The binder covers a patch of β-sheet and its neighbouring loops on a GNAT family N-acetyltransferase from Undibacterium, reaching a stretch of helix at one edge. The patch offers histidines and hydrophobic side chains, with both acidic and basic residues around them.

Target sequence: MQIRIAVTADLTAIQTLFSQAMHDADWLPSAAKQADDFAAASVGETILIAELEPGVPAGFLSYQPEHAFIHHLYVAQHAQGRGVGRSLLHALHAHLACPWHLKCVVNNHAAHAFYLRMGWTVVQRATSEHGDYYLLRLAAPDIPELPDCATQQDSSNPA

Starting binder, a 64-residue miniprotein: MTKVEFKRVFIKAVKIYNEEHGKKELFIEEFYLVDSYKKQDEFMKKNYPEIYEKALKEAKEEAQ

Structure prediction before any mutation:
Amino acid sequence: MQIRIAVTADLTAIQTLFSQAMHDADWLPSAAKQADDFAAASVGETILIAELEPGVPAGFLSYQPEHAFIHHLYVAQHAQGRGVGRSLLHALHAHLACPWHLKCVVNNHAAHAFYLRMGWTVVQRATSEHGDYYLLRLAAPDIPELPDCATQQDSSNPA
Amino acid sequence: MTKVEFKRVFIKAVKIYNEEHGKKELFIEEFYLVDSYKKQDEFMKKNYPEIYEKALKEAKEEAQ
């Protein structure tokens, strides 16, 4: 598995992944699933793309570097259960200092459980027009020195 | 203002705030507890008017 900073040539694959994410989001109301142009919605954001094999997109993470806010973290259905989400968050430490913040819709119970296992904490629950969300915070890296994480990081990241 | 236009203004406001105060975490948490860009716009005008006005000016100049 490789994780790298996305380039312009990756935007079509990322748009496909984003559209799949909206289709798969059973925890969102239909009105919230209206797909926008991902490139326009991601202005000022940096994107990490995960590939299981070269040319096989598995997921992505988008973030705002100015204030360490993660906008999207999505793992494709065919790549779930393979540690892609964990690997994306781990790789982000090379690009973005903690603390990090993100919003997690309360009804997305699987994502909330994942973030709690990864060491994220709830700052506060808030209300939105599409339902309640948690503002989550990661204070510091949740993965101390692990040999497999260090090995993947050394072998997989082009600058 | 559109959501995209507000996002550009917000990015500049964060940069200005961090240059002046260095308290990124508190500002960001206050902002993201407000659930829409319209309410975020109102929050900025009310609580950070000087930063907001400067960010608006910079965003307008960049769009030219």

All structures and outcomes here are predictions, with no affinity measurements behind them.

At the start, binder helix 1 lies against target Gln64, Glu66 and His67, and its Lys7 forms a salt bridge with target Glu45. Helix 2 sets Glu29, Tyr32 and Leu33 on the sheet around target Leu135, while its Glu25 and Glu29 pair with target Arg137. Each step edits the best binder so far, called the parent.

## Step 1: positions 14 and 34

Editing valine 14 to isoleucine and valine 34 to isoleucine leaves the modelled interface about the same. Either side chain at position 14 rests on target Glu66 and His67, and either one at loop position 34 only grazes target Lys103 and Tyr133. Binder Glu25 stops packing against target Arg137. The parent stays.

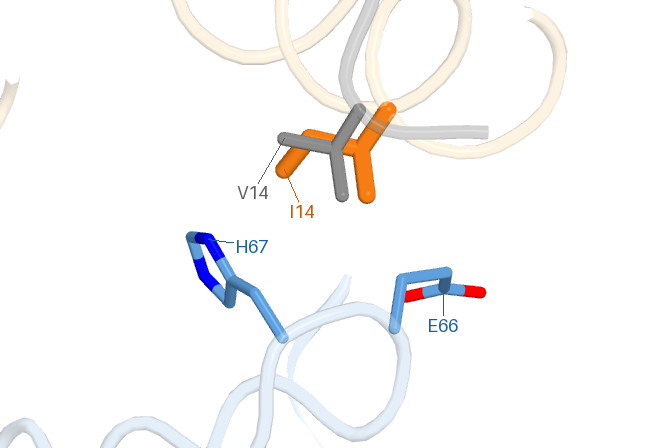
Valine 14 to isoleucine beside target Glu66 and His67, with the old side chain gray, the new one orange and target residues blue. Each close-up shows one of several predicted models, with close polar atoms joined by dashes; the description keeps to bonds found in a majority of the models.

## Step 2: positions 9 and 23

With valine 9 to alanine and lysine 23 to asparagine, the modelled interface deteriorates. Neither original residue touches the target consistently, and the variant cannot be placed reliably, so contacts do not explain the result. Both edits are dropped.

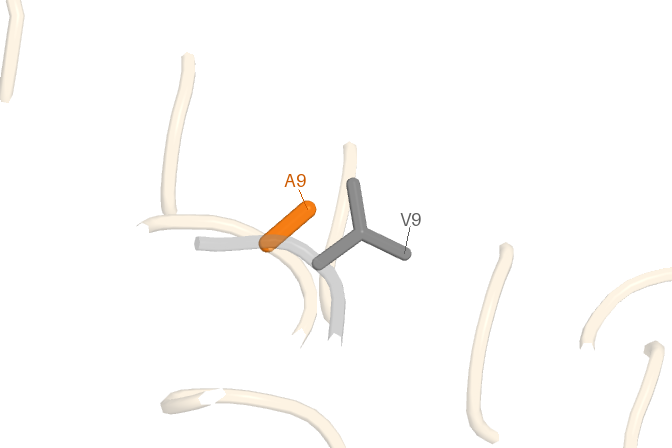
Valine 9 to alanine, with no target residue near enough to draw.

## Step 3: positions 11 and 34

Isoleucine 11 to alanine and valine 34 to phenylalanine make the modelled interface deteriorate. In the parent, Ile11 leans on target Gln64, while the variant's placement is uncertain. Alanine may give up that packing, or the large ring may fit the loop poorly. Neither edit is kept.

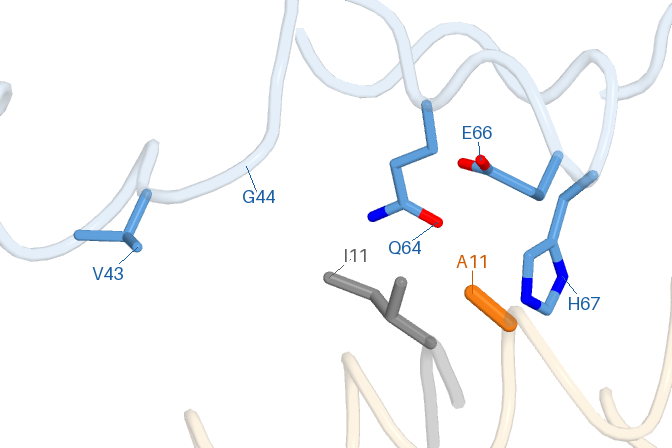
Isoleucine 11 to alanine near target Gln64, Glu66 and His67.

## Step 4: positions 29 and 40

The edits are glutamate 29 to arginine and glutamine 40 to arginine, and the modelled interface deteriorates. Binder Glu29 hydrogen-bonds to target His101 and pairs with target Arg137, while binder Gln40 brushes target Lys103. The variant has no dependable pose, but new positive charges near these basic residues plausibly cause repulsion. The parent is unchanged.

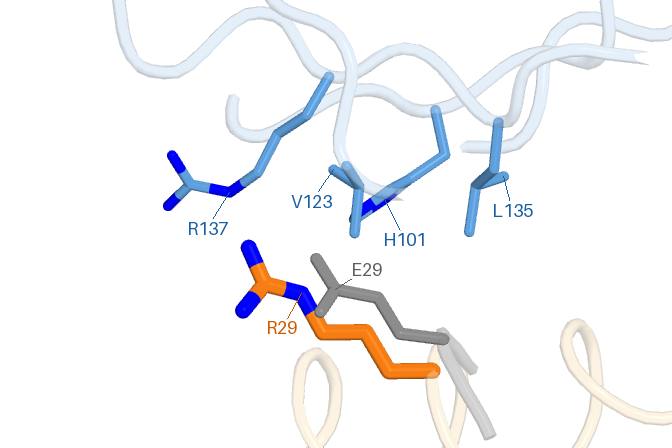
Glutamate 29 to arginine among target His101, Val123, Leu135 and Arg137.

## Step 5: positions 24 and 34

After lysine 24 to proline and valine 34 to isoleucine, the modelled interface improves greatly. Contacts offer no explanation: position 24 has no lasting target contact before or after, and Ile34 skims target Lys103 and Tyr133 as valine does. Proline restricts the backbone and often suits the start of a helix, so it may steady helix 2, though it is not tested alone. Both edits enter the parent.

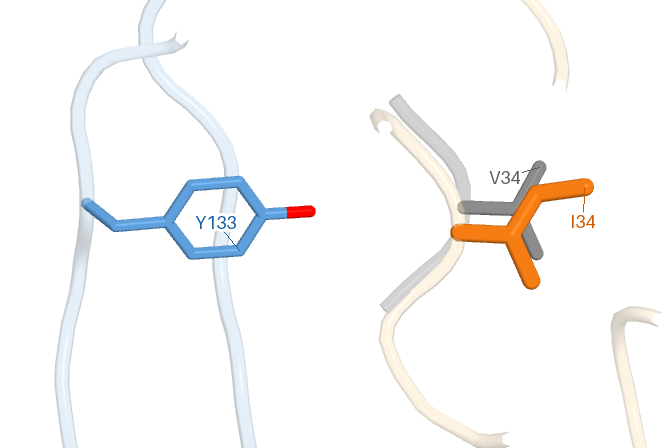
Valine 34 to isoleucine beside target Tyr133.

## Step 6: positions 25 and 35

Glutamate 25 to tryptophan comes with aspartate 35 to threonine, and the modelled interface deteriorates sharply. The parent's Glu25 lies against target Pro99 and pairs with target Arg137, and its Asp35 meets target Ser128. Tryptophan cannot form that salt bridge, a possible cause, although the variant's position is unresolved. Both edits are discarded.

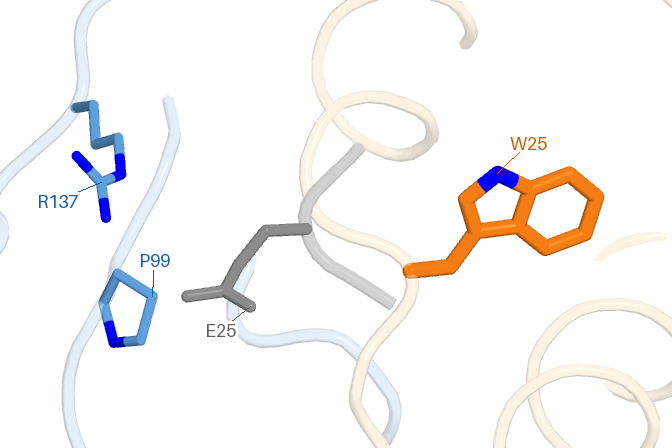
Glutamate 25 to tryptophan near target Pro99 and Arg137, with the variant laid onto the parent's pose.

## Step 7: positions 33 and 34

With leucine 33 to isoleucine and isoleucine 34 to phenylalanine, the modelled interface deteriorates badly. Binder Leu33 nestles against target Gln124 and Leu135, whereas the variant finds no convincing placement. Branching nearer the backbone may spoil this fit, and the ring at position 34 may also contribute. The parent stands.

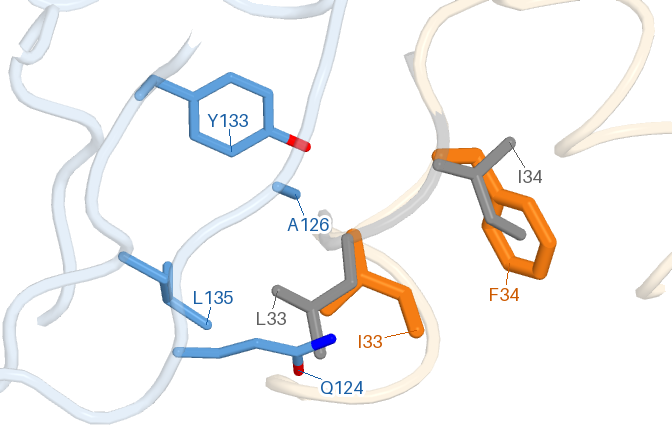
Leucine 33 to isoleucine and isoleucine 34 to phenylalanine near target Gln124, Tyr133 and Leu135.

## Step 8: positions 4 and 23

Valine 4 to isoleucine and lysine 23 to asparagine together improve the modelled interface. Ile4 touches target Ala40 more lightly than valine does, and loop position 23 still has no stable partner. Elsewhere, binder Ile11 gains packing with target Glu66 and binder Glu25 with target His101, while binder Tyr32 loses its packing with target His67. A small resettling may account for the gain, which cannot be assigned to either edit. Both are carried forward.

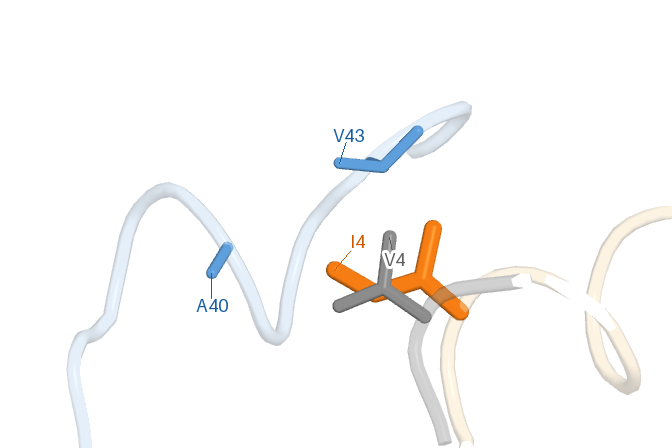
Valine 4 to isoleucine beside target Ala40 and Val43.

## Step 9: positions 14 and 26

This step pairs valine 14 to isoleucine with leucine 26 to proline, and the modelled interface improves substantially. Position 14 sits against target His67 either way, position 26 remains without a regular contact, and binder Tyr32 regains its packing with His67. Proline in the first turn of helix 2 may favor the bound shape, but its effect is not separated from that of Ile14. This variant becomes the parent.

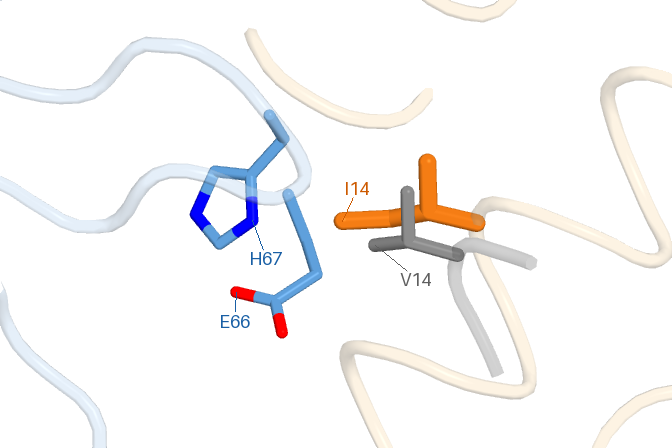
Valine 14 to isoleucine next to target Glu66 and His67.

## Step 10: positions 33 and 34

Following leucine 33 to histidine and isoleucine 34 to methionine, the modelled interface deteriorates severely. His33 loses leucine's packing with target Gln124 and Leu135 and its backbone hydrogen bond to target Tyr133, while Met34 hardly reaches target Lys103. The binder shifts: its Lys3 takes over from its Lys7 at target Val43, and the salt bridge to target Glu45 breaks. A polar ring probably suits the leucine site poorly. The edits are dropped.

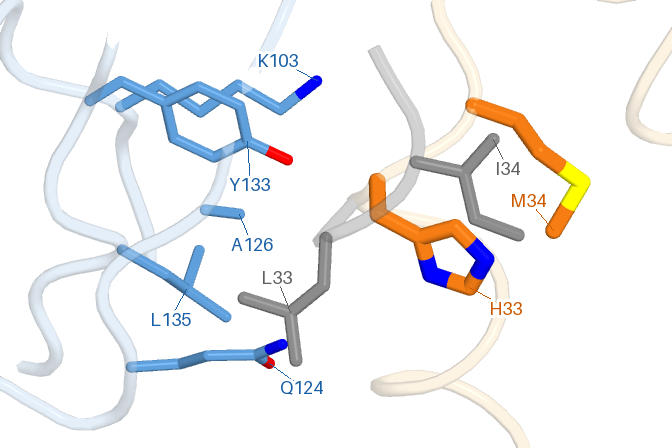
Leucine 33 to histidine and isoleucine 34 to methionine near target Lys103, Gln124, Tyr133 and Leu135.

## Step 11: positions 25 and 39

Glutamate 25 to aspartate and lysine 39 to serine cause the modelled interface to deteriorate. The shorter acid still meets target Arg137 and His101 but leaves target Pro99, and binder Leu33 loses its backbone bond to target Tyr133. Position 39 makes no sustained contact in either form. Reach may therefore matter at position 25 as well as charge. The parent is retained.

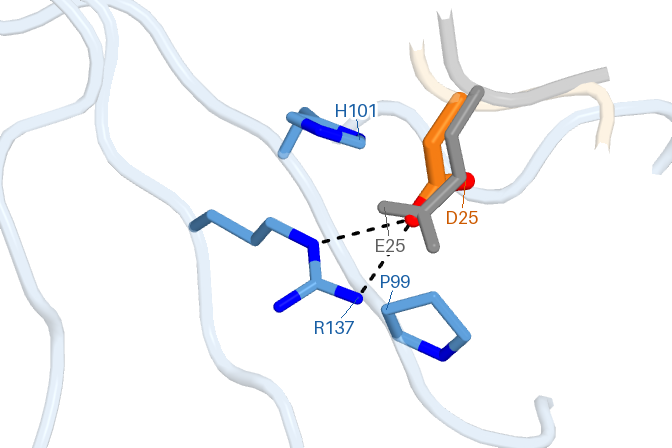
Glutamate 25 to aspartate beside target Pro99, His101 and Arg137.

## Step 12: positions 32 and 33

With tyrosine 32 to leucine and leucine 33 to alanine, the modelled interface deteriorates greatly. Leu32 still lies on the sheet but lacks tyrosine's hydrogen bond and packing with target His67, and Ala33 falls short of target Leu135. Binder Lys7 also loses its salt bridge. The smaller side chains seem to underfill the centre of the site, and neither is kept.

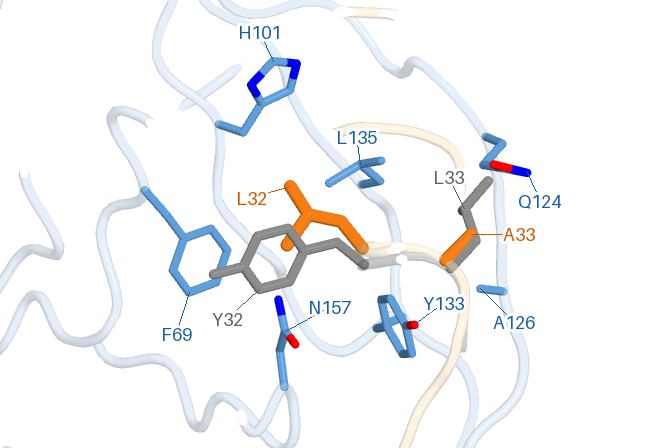
Tyrosine 32 to leucine and leucine 33 to alanine near target Phe69, His101, Gln124 and Leu135.

## Step 13: positions 7 and 33

Lysine 7 to arginine accompanies leucine 33 to alanine, and the modelled interface deteriorates steeply. Arginine keeps the hydrogen bond to the backbone of target Val43 but pairs with target Glu66 in place of Glu45. Ala33 again misses target Leu135, which points to lost hydrophobic packing without clearing the arginine. The parent stays.

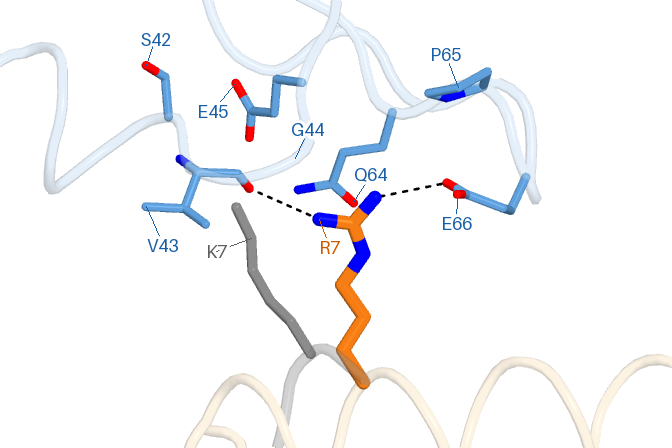
Lysine 7 to arginine among target Val43, Glu45, Gln64 and Glu66.

## Step 14: positions 23 and 35

On editing asparagine 23 to leucine and aspartate 35 to proline, the modelled interface deteriorates strongly. Position 23 still engages nothing consistently. Pro35 rests on target Thr127 and Ser128 but lacks aspartate's hydrogen bond to the backbone of target Glu129, a loss the added packing may not repay. Both edits are set aside.

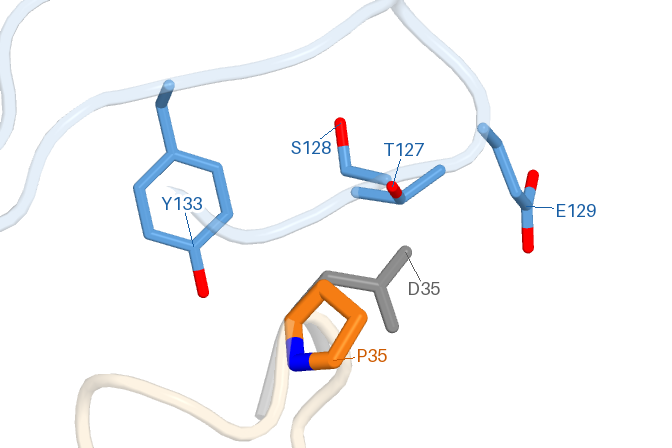
Aspartate 35 to proline beside target Thr127, Ser128 and Glu129.

## Step 15: positions 4 and 10

Isoleucine 4 to methionine and phenylalanine 10 to valine make the modelled interface deteriorate sharply. Met4 packs more fully against target Ala40 and Val43, but Val10 loses the ring's contact with target His67. Binder Lys7 and Asp35 also lose their hydrogen bonds to the target backbone. The aromatic ring may help seat the whole binder. Neither edit is adopted.

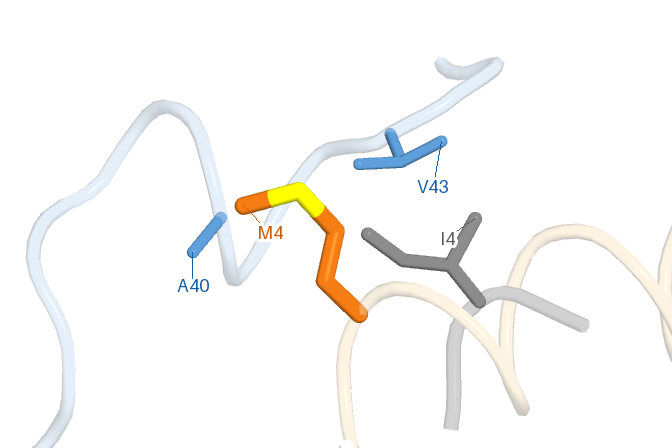
Isoleucine 4 to methionine next to target Ala40 and Val43.

## Step 16: positions 34 and 35

With isoleucine 34 to phenylalanine and aspartate 35 to proline, the modelled interface deteriorates by a wide margin. Phe34 gains a backbone hydrogen bond to target Tyr133, while Pro35 keeps target Ser128 but again forfeits the bond to target Glu129. That loss, or strain in the loop, may be responsible. The parent remains.

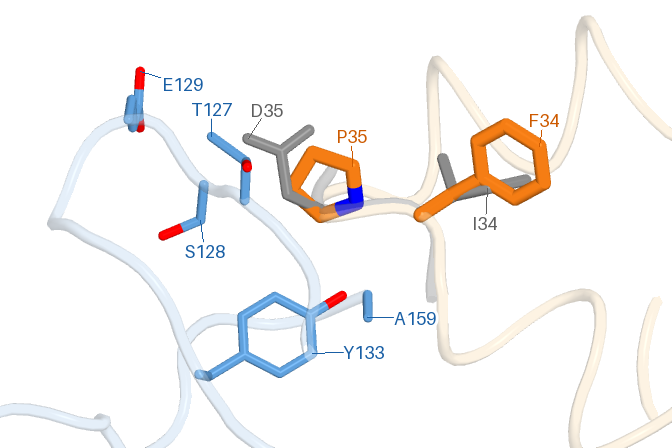
Isoleucine 34 to phenylalanine and aspartate 35 to proline near target Ser128, Glu129 and Tyr133.

## The resulting design

The best design comes from step 9, and its confidently modelled interface is greatly improved over the start. It carries Ile4, Ile14, Asn23, Pro24, Pro26 and Ile34.

Final sequence: MTKIEFKRVFIKAIKIYNEEHGNPEPFIEEFYLIDSYKKQDEFMKKNYPEIYEKALKEAKEEAQ

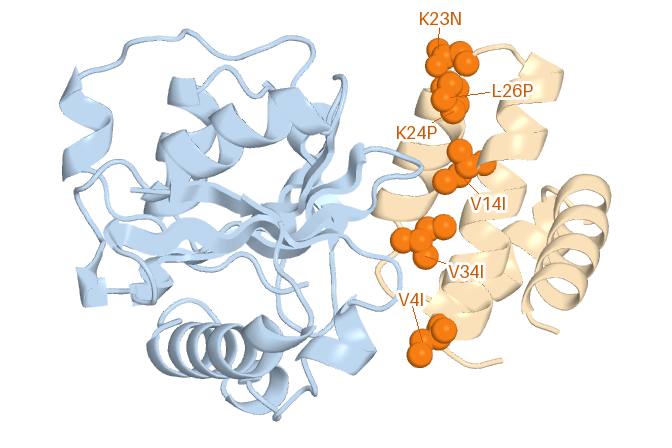
The final complex, with the target pale blue, the binder pale orange and side chains that differ from the start as orange spheres.

## What this target wants

The predictions favor binder Tyr32 and Leu33 over target Leu135, with the tyrosine also reaching target His67. That histidine is surrounded by the binder's aromatic Phe10 and aliphatic Ile14 and Ile28, and binder Ile11 covers the adjacent Glu66. Around this centre they favor glutamates at positions 25 and 29 near target His101 and Arg137, lysine at 7 for target Glu45, and aspartate at 35 for the backbone of target Glu129. Both large gains include a proline early in helix 2 that makes no steady contact itself.

Because edits come in pairs, single-residue lessons are inferences. The predictions disfavor variants that replace Leu33, shrink positions 10, 11 or 32, shorten or remove the acid at 25, reverse the charge at 29, or place phenylalanine at 34 or proline at 35.